A phenylalanine on one of the strands was the most distinctive residue of this site, a flat aromatic ring with an aspartate next door and leucine and isoleucine side chains nearby. The target was a chromo domain-containing protein from the aphid Macrosiphum euphorbiae, possibly just one domain of it, and the binder was a 125-residue nanobody. Every verdict on binding came from a prediction of the interface, and the structures were likewise computed rather than measured.

Target sequence: MSVRENDNTTTPNSETKIMEEILGVTKFDENLTFLVKWANIEEPQIILAEQLNLLYPQKVIKYYEARLRFD

Starting nanobody: QVQLVESGGGVVQPGRSLRLSCAASGSTSRLLAMGWYRQAPGKQRELVASITIALGRTNYADSVKGRFTISRDNSKNTMYLQMNSLKPEDTAVYYCYAEVFTTDIPRDPDKYRYWGQGTQVTVSS

Folding the sequences together gives this model.
């Protein structure tokens, strides 16, 4: 029986970043890419939309809502 | 602003190898892609290889596939081009380039792409 114990050796992800703000979005190489400011990280960093949508969906939704135009 | 410094060019015999390096400095957290173009005398500048920062997706010109490998060291913001099995037709000035994130409109590629000064690679028998 070797099905136990292996689950206890798996380390969870080491940290979850706290997002301060989405600074912008652009389309590059067929992918939407965000520029994000993270708490306690001085420089903004890029992250793909497919990752950001999964990790911070409410933040992404609010970002888009704030930028909708109704002419 | 992003600054790019190439190194590793030189003169080599056919069949030998060279490794080019490109160090990026300045506002590098906004990098989307890096790569290499080359230009031989009397020819148009052509893409050699590129790598995207987020996914590590690579592209190669057909003339170098299987011989050249592009890679990047995220901790040093340094990109490398390993050039194996060099041929006389690989002789050119090799330029490092970088593309950066911008939200400005209109988007002009020449305003959002940065270039190094170039490094000469000469392959001669």
């Amino acid at each position: 029986m070797s099905v136990r114990e292996n689950d206890n050796t798996t380390t969870p992800n080491s940290e979850t970043k706290i997002m301060e703000e989405i600074l912008g979005v652009t389309k590059f190489d067929e992918n939407l890419t965000f520029l994000v400011k993270w708490a306690n990280i001085e420089e903004p960093q890029i992250i793909l939309a497919e990752q950001l949508n999964l990790l911070y969906p409410q933040k992404v939704i609010k970002y888009y809502e704030a930028r909708l135009r109704f002419d | 602003q992003v600054q790019l410094v190439e190194s590793g060019g030189g003169v080599v015999q056919p069949g030998r190898s060279l490794r080019l390096s490109c160090a990026a400095s300045g506002s590098t957290s906004r990098l989307l892609a890096m790569g290499w173009y080359r230009q031989a005398p009397g020819k148009q500048r052509e893409l050699v290889a590129s790598i995207t920062i987020a996914l590590g997706r690579t592209n190669y010109a057909d003339s170098v596939k299987g011989r050249f490998t592009i890679s990047r060291d995220n901790s040093k913001n340094t990109m490398y081009l390993q050039m194996n099995s060099l041929k006389p037709e690989d002789t050119a000035v090799y330029y490092c380039y970088a593309e950066v994130f911008t939200t400005d409109i209109p988007r002009d590629p020449d305003k959002y792409r940065y270039w190094g000064q170039g490094t000469q690679v000469t392959v001669s028998s």

Numbering runs sequentially along each chain, not by an antibody scheme. A script chose the edits, all in the binder, and each candidate was built on and compared with the best design so far, the incumbent.

At the start, the binder's Leu32 and Ala33 in CDR1 and Glu99 in CDR3 met that phenylalanine, the target's Phe28. From CDR2, Ala54 and Leu55 covered the target's Leu48, and Arg57 formed a salt bridge with its Asp29.

## Candidate 1: positions 32 and 33

Engagement of the target by the Leu32→Val + Ala33→Val variant was predicted to wane. Leu32 had rested against the target's Phe28, Thr33 and Ile46, with Ala33 also against Phe28, but the variant could not be placed reliably. Valine shortens the first side chain and enlarges the second, so either edit might have spoiled the fit around the ring.

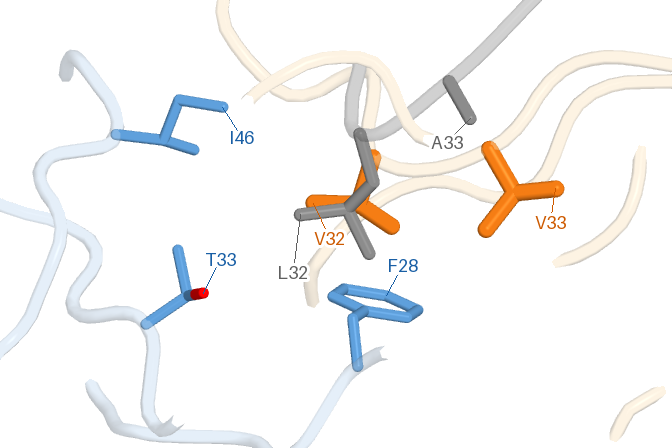
Leu32→Val + Ala33→Val beside the target's Phe28, Thr33 and Ile46, with old side chains in gray, new ones in orange and target residues in blue. In every panel, a dashed line is a polar contact in that particular model; some don't hold up in repeat predictions, and the text doesn't count them.

## Candidate 2: positions 101 and 107

Phe101→Gln + Arg107→Thr presumably made the binder inferior to the incumbent in predicted binding. No dependable pose emerged. In CDR3, Phe101 had lain across the target's Gly24, Val25, Thr26, Phe34, Leu35 and Ile46, while Arg107 had no lasting contact. I'd suspect the polar glutamine on that largely hydrophobic patch, although the edits were not separated.

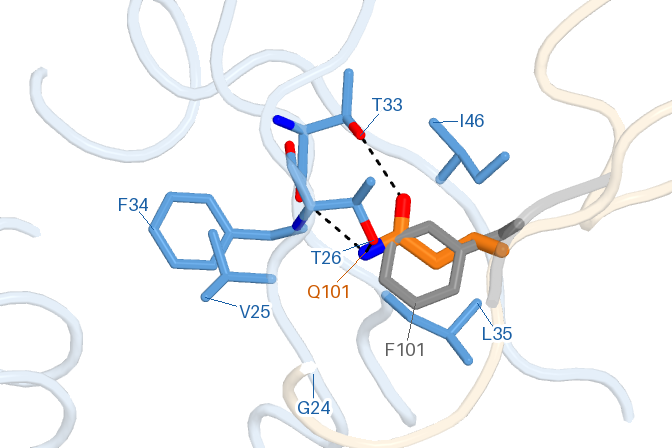
Phe101→Gln with the target's Gly24, Val25, Thr26, Leu35 and Ile46 among the residues drawn.

## Candidate 3: position 29

Predicted binding with Ser29→Thr held about level. The CDR1 serine had hydrogen-bonded to the backbone of the target's Pro44. Threonine, which keeps the hydroxyl and adds a methyl, preserved that bond and also leaned on the target's Glu43 and Gln45. The extra contact brought no clear benefit, and the starting design remained the incumbent.

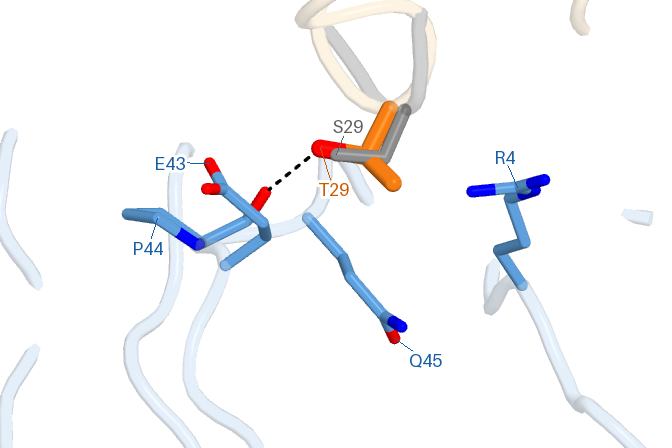
Ser29→Thr near the target's Glu43, Pro44 and Gln45, with the old binder laid onto the new pose.

## Candidate 4: positions 29 and 101

With Ser29→Pro + Phe101→Leu, the binder was expected to bind the target worse. Its placement became uncertain. Proline has neither a hydroxyl nor a backbone NH to offer the target's Pro44, and leucine, though hydrophobic, lacks the broad face that Phe101 had laid over the strands. Either loss could have been responsible.

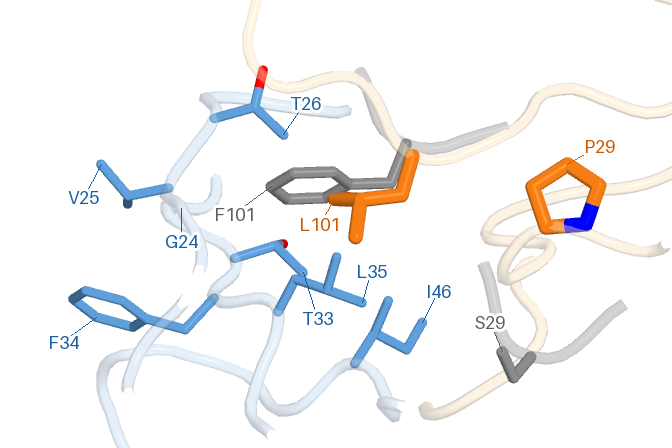
Ser29→Pro + Phe101→Leu laid onto the earlier design's pose, with target residues including Val25, Thr26, Leu35 and Ile46.

## Candidate 5: position 52

I'd call Thr52→Glu a predicted loser for binding the target. This CDR2 threonine had only grazed the target's Phe28 and Asp29, yet replacing it left no convincing pose. A longer side chain may have crowded the spot, and a negative charge beside Asp29 would plausibly have made matters worse.

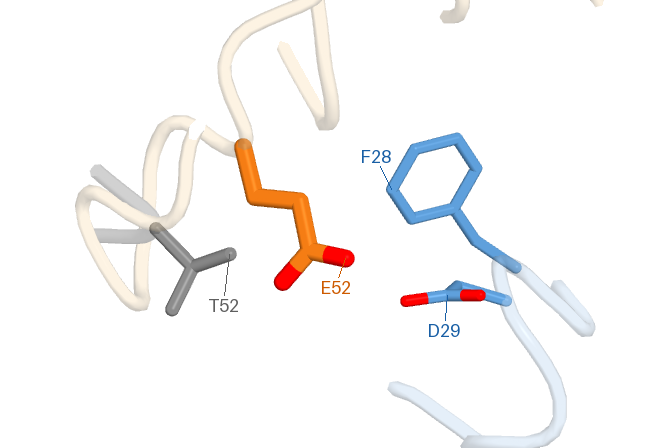
Thr52→Glu beside the target's Phe28 and Asp29.

## Candidate 6: position 32

Once Leu32→Met was made, the modelled interaction with the target stayed about as it was in the incumbent. Methionine met the same target residues as leucine: Phe28, Thr33 and Ile46. A flexible hydrophobic side chain of similar volume apparently filled the space equally well, but with nothing gained, leucine stayed.

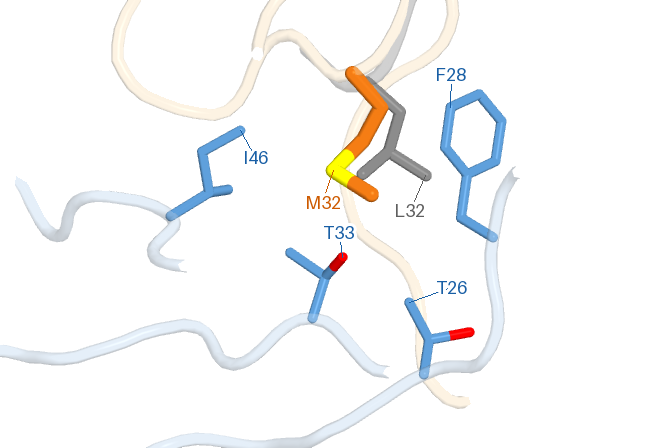
Leu32→Met among the target's Thr26, Phe28, Thr33 and Ile46.

## Candidate 7: position 107

Computed engagement of the target by the Arg107→Lys variant persisted essentially unchanged. Neither side chain made a consistent contact from this CDR3 position, and both carry a positive charge, so the interface had little reason to respond. The edit was not kept.

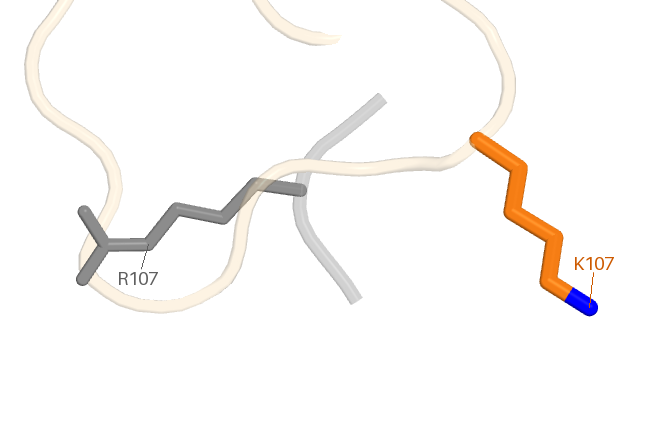
Arg107→Lys, with the old binder laid onto the new pose and no target residue close enough to draw.

## Candidate 8: positions 29 and 103

Ser29→Thr + Thr103→Gly presumably made the binder superior to the incumbent in predicted binding. Thr29 kept the bond to the target's Pro44, touched Glu43 and Gln45, and now formed a backbone-to-backbone hydrogen bond with Ile46. Position 103 had no regular contact before or after, but elsewhere in CDR3, Asp104 settled against the target's Leu35 and Lys111 hydrogen-bonded to its Thr26.

Since Ser29→Thr alone had been neutral, the glycine seemed to matter, by itself or together with the threonine, perhaps by letting CDR3 bend differently. Both edits were carried forward.

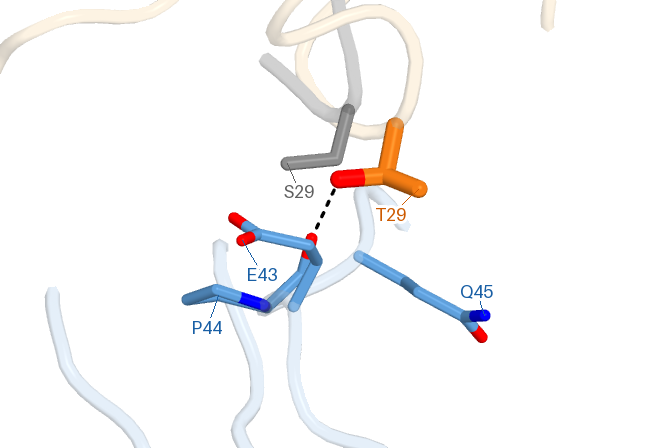
Ser29→Thr beside the target's Glu43, Pro44 and Gln45.

## Candidate 9: position 52

Predicted binding with Thr52→His worsened. In the new incumbent, Thr52 sat against the target's Phe28 and Asp29, whereas the histidine variant found no reliable placement. Histidine does not share glutamate's negative charge, so the two results together suggested a shortage of room for anything much larger than threonine.

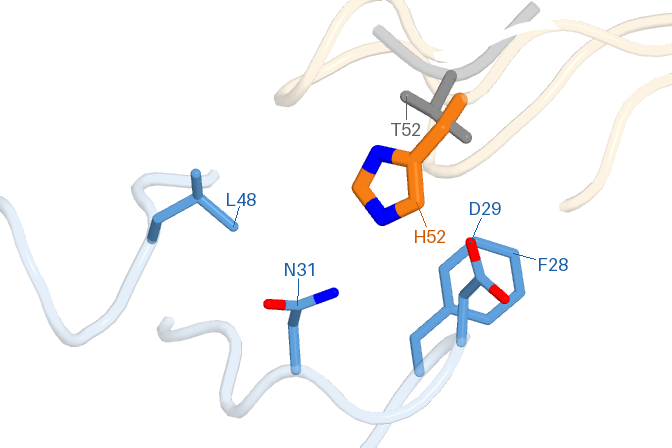
Thr52→His with the target's Phe28, Asp29, Asn31 and Leu48.

## Candidate 10: position 31

With Leu31→Ile, the binder was expected to bind the target better. Both side chains merely brushed the target's Ile46. The neighbouring Leu32 regained its contact with the target's Thr33, while Asp104 lost its contact with Leu35. Isoleucine branches closer to the backbone and may have adjusted CDR1, though the contacts did not clearly explain the gain. This became the incumbent.

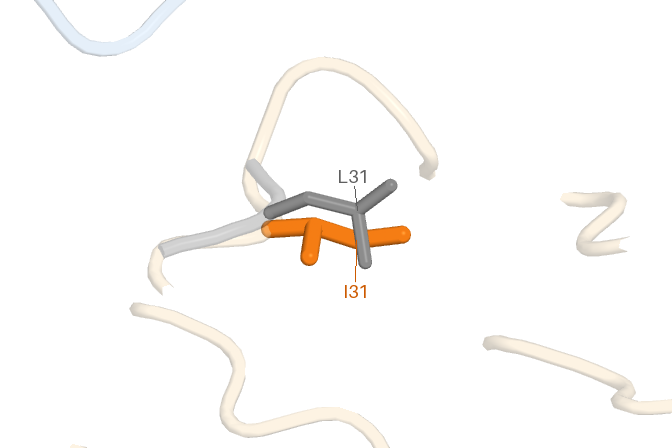
Leu31→Ile, with no target residue close enough to draw.

## Candidate 11: positions 30 and 55

I'd call Arg30→Leu + Leu55→Ile a heavy loser for predicted binding. Locally little changed: position 30 in CDR1 still met the target's Leu35, and position 55 in CDR2 still met Leu48. However, Thr29 lost its backbone bond to the target's Ile46, and Lys111 lost its hydrogen bonds to Thr26 and the Lys27 backbone. One or both edits may have disturbed how the binder sat, even with their own hydrophobic contacts intact.

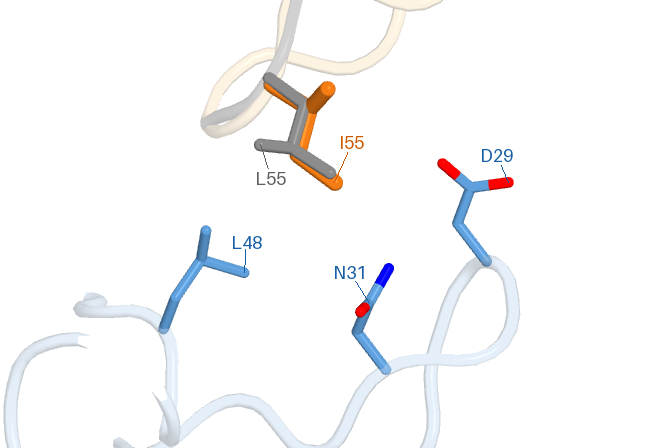
Leu55→Ile near the target's Asp29, Asn31 and Leu48.

## Candidate 12: position 32

Once Leu32→Gly was made, the modelled interaction with the target was severely undermined. No trustworthy pose remained. Glycine removed the whole side chain that had joined the target's Phe28, Thr33 and Ile46, probably leaving a gap and loosening CDR1. That fitted the earlier tolerance of methionine, which had kept the space filled.

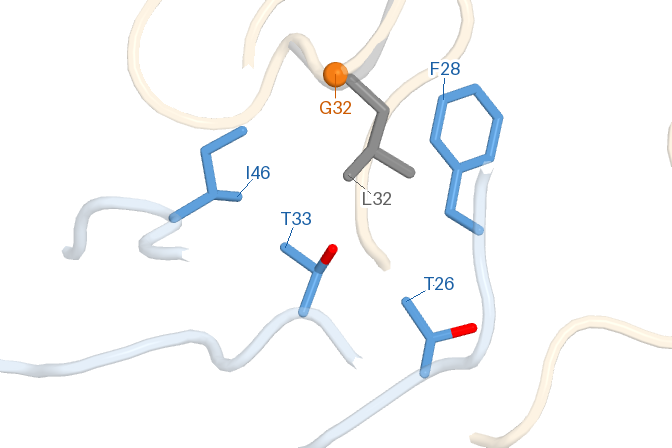
Leu32→Gly laid onto the earlier design's pose, with the target's Thr26, Phe28, Thr33 and Ile46.

## Candidate 13: position 30

Engagement of the target by the Arg30→Gly variant was predicted to wane sharply. Arginine had lain against the target's Leu35, whereas glycine only skimmed Leu35, Pro44 and Ile46. Thr29 picked up the target's Glu43, but Phe101 lost Ile46, and Lys111 again lost its bonds to Thr26 and the Lys27 backbone. I'd infer that the long arginine side chain had helped seat CDR3 as well as its own loop.

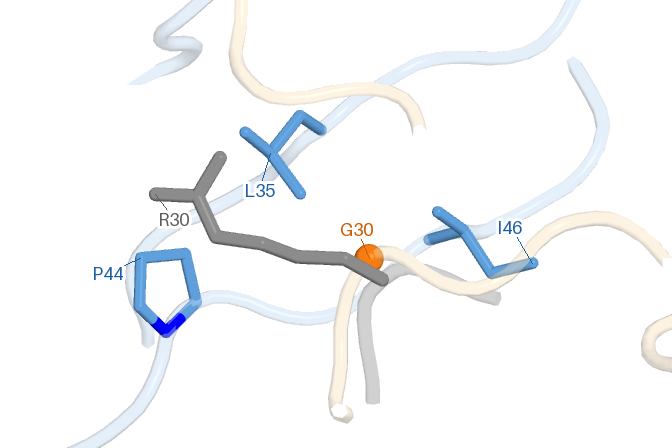
Arg30→Gly beside the target's Leu35, Pro44 and Ile46.

## Candidate 14: position 110

Asp110→Trp presumably left the binder inferior to the incumbent in predicted binding. This CDR3 aspartate had hydrogen-bonded to the target's Thr26. Tryptophan made no persistent contact in its place, and the adjacent Lys111 lost its bond to the backbone of the target's Lys27. A small acceptor apparently suited the threonine's hydroxyl better than a bulky ring did.

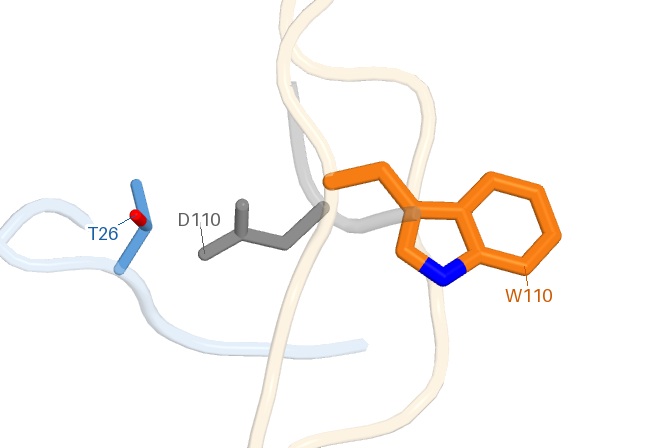
Asp110→Trp beside the target's Thr26.

## Candidate 15: positions 30 and 57

Predicted binding with Arg30→Asn + Arg57→Ser worsened. Asn30 only lightly touched the target's Leu35, Pro44 and Ile46, and Ser57 offered Asp29 a hydrogen bond where arginine had supplied both packing and a salt bridge. The pose shifted, Leu32 came off the target's Thr33, and Lys111 lost its bonds to Thr26 and the Lys27 backbone. Both edits removed reach and positive charge, so I couldn't apportion the blame.

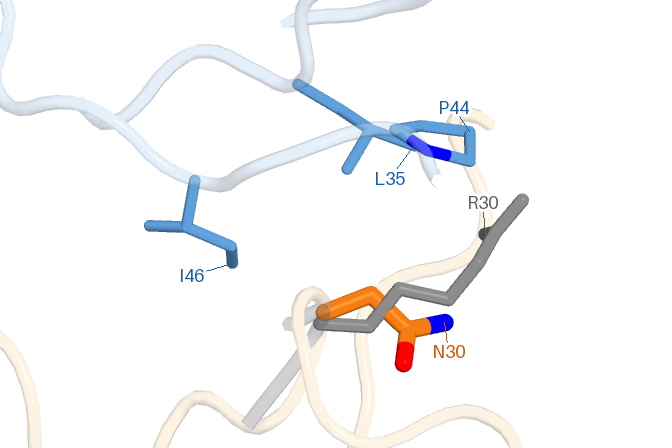
Arg30→Asn beside the target's Leu35, Pro44 and Ile46.

## Candidate 16: position 105

With Ile105→Ser, the binder was expected to bind the target better. Neither residue held a stable contact from this CDR3 position, so the contacts did not explain the result. A small polar side chain might suit a solvent-facing stretch of loop, but that was only a guess. This candidate became the incumbent.

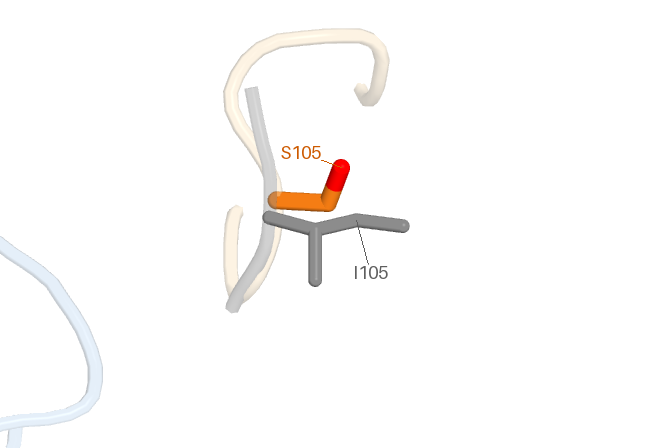
Ile105→Ser, with no target residue close enough to draw.

## Candidate 17: position 30

I'd call Arg30→Phe a major loser for predicted binding. A ring might have seemed a natural partner for the target's Leu35, where arginine had rested, yet no credible pose came out. Taken with the glycine, leucine and asparagine variants, this suggested that hydrophobicity was not enough, and that arginine's length, flexibility or charge mattered.

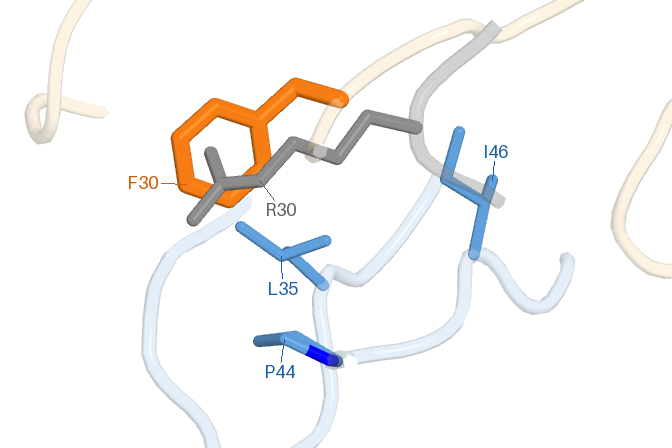
Arg30→Phe beside the target's Leu35, Pro44 and Ile46.

## Candidate 18: position 32

Once Leu32→Tyr was made, the modelled interaction with the target was badly undermined. The variant had no well-defined position on the target. Tyrosine's rigid ring and hydroxyl probably did not fit where leucine had nestled among Phe28, Thr33 and Ile46. With glycine also disfavored and methionine tolerated, the space appeared to need a medium-sized hydrophobic side chain.

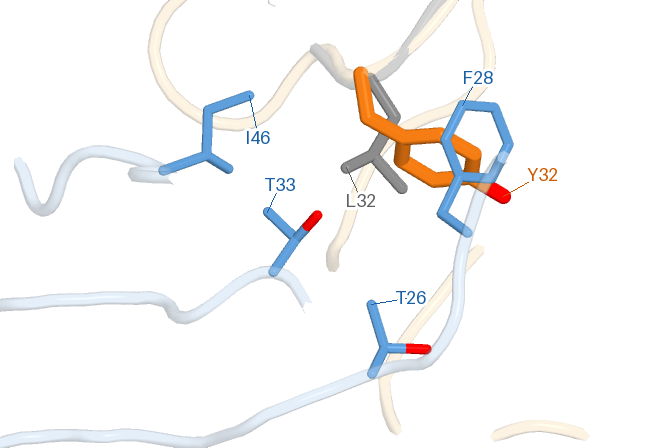
Leu32→Tyr laid onto the earlier design's pose, with the target's Thr26, Phe28, Thr33 and Ile46.

## The resulting design and the target's preferences

The best design overall was candidate 16, carrying Ser29→Thr + Leu31→Ile + Thr103→Gly + Ile105→Ser. It was predicted to bind far better than the starting nanobody, although confidence in its modelled interface was only moderate.

Final sequence: QVQLVESGGGVVQPGRSLRLSCAASGSTTRILAMGWYRQAPGKQRELVASITIALGRTNYADSVKGRFTISRDNSKNTMYLQMNSLKPEDTAVYYCYAEVFTGDSPRDPDKYRYWGQGTQVTVSS

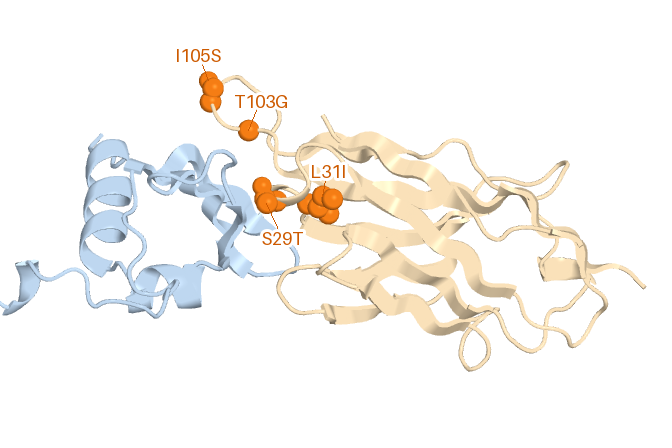
The whole final complex, with the target in pale blue, the binder in pale orange and side chains that differ from the start as orange spheres.

Around the target's Phe28, the predictions favored a close fit: leucine or methionine at binder position 32, with small residues at 33 and 52. Arg30 was preferred against the target's Leu35, and Phe101 covered the patch formed by Gly24, Val25, Thr26, Leu35 and Ile46. Ala54 and Leu55 supplied hydrophobic cover for the target's Leu48. The case for Ala33, Leu55 and Phe101 was less certain, since they were only changed alongside other edits, and Ala54 was never varied.

The favored polar contacts were Thr29 to the target's backbone at Pro44 and Ile46, Asp110 and Lys111 to Thr26, and Lys111 to the Lys27 backbone. Arg57 paired with the target's Asp29, though its contribution was never isolated.

The predictions argued against emptying or overfilling position 32, enlarging 52, replacing Arg30 or putting a bulky ring at 110. They favored keeping those contact residues and tuning the loops around them, with isoleucine at 31, serine at 105, and glycine at 103 together with threonine at 29.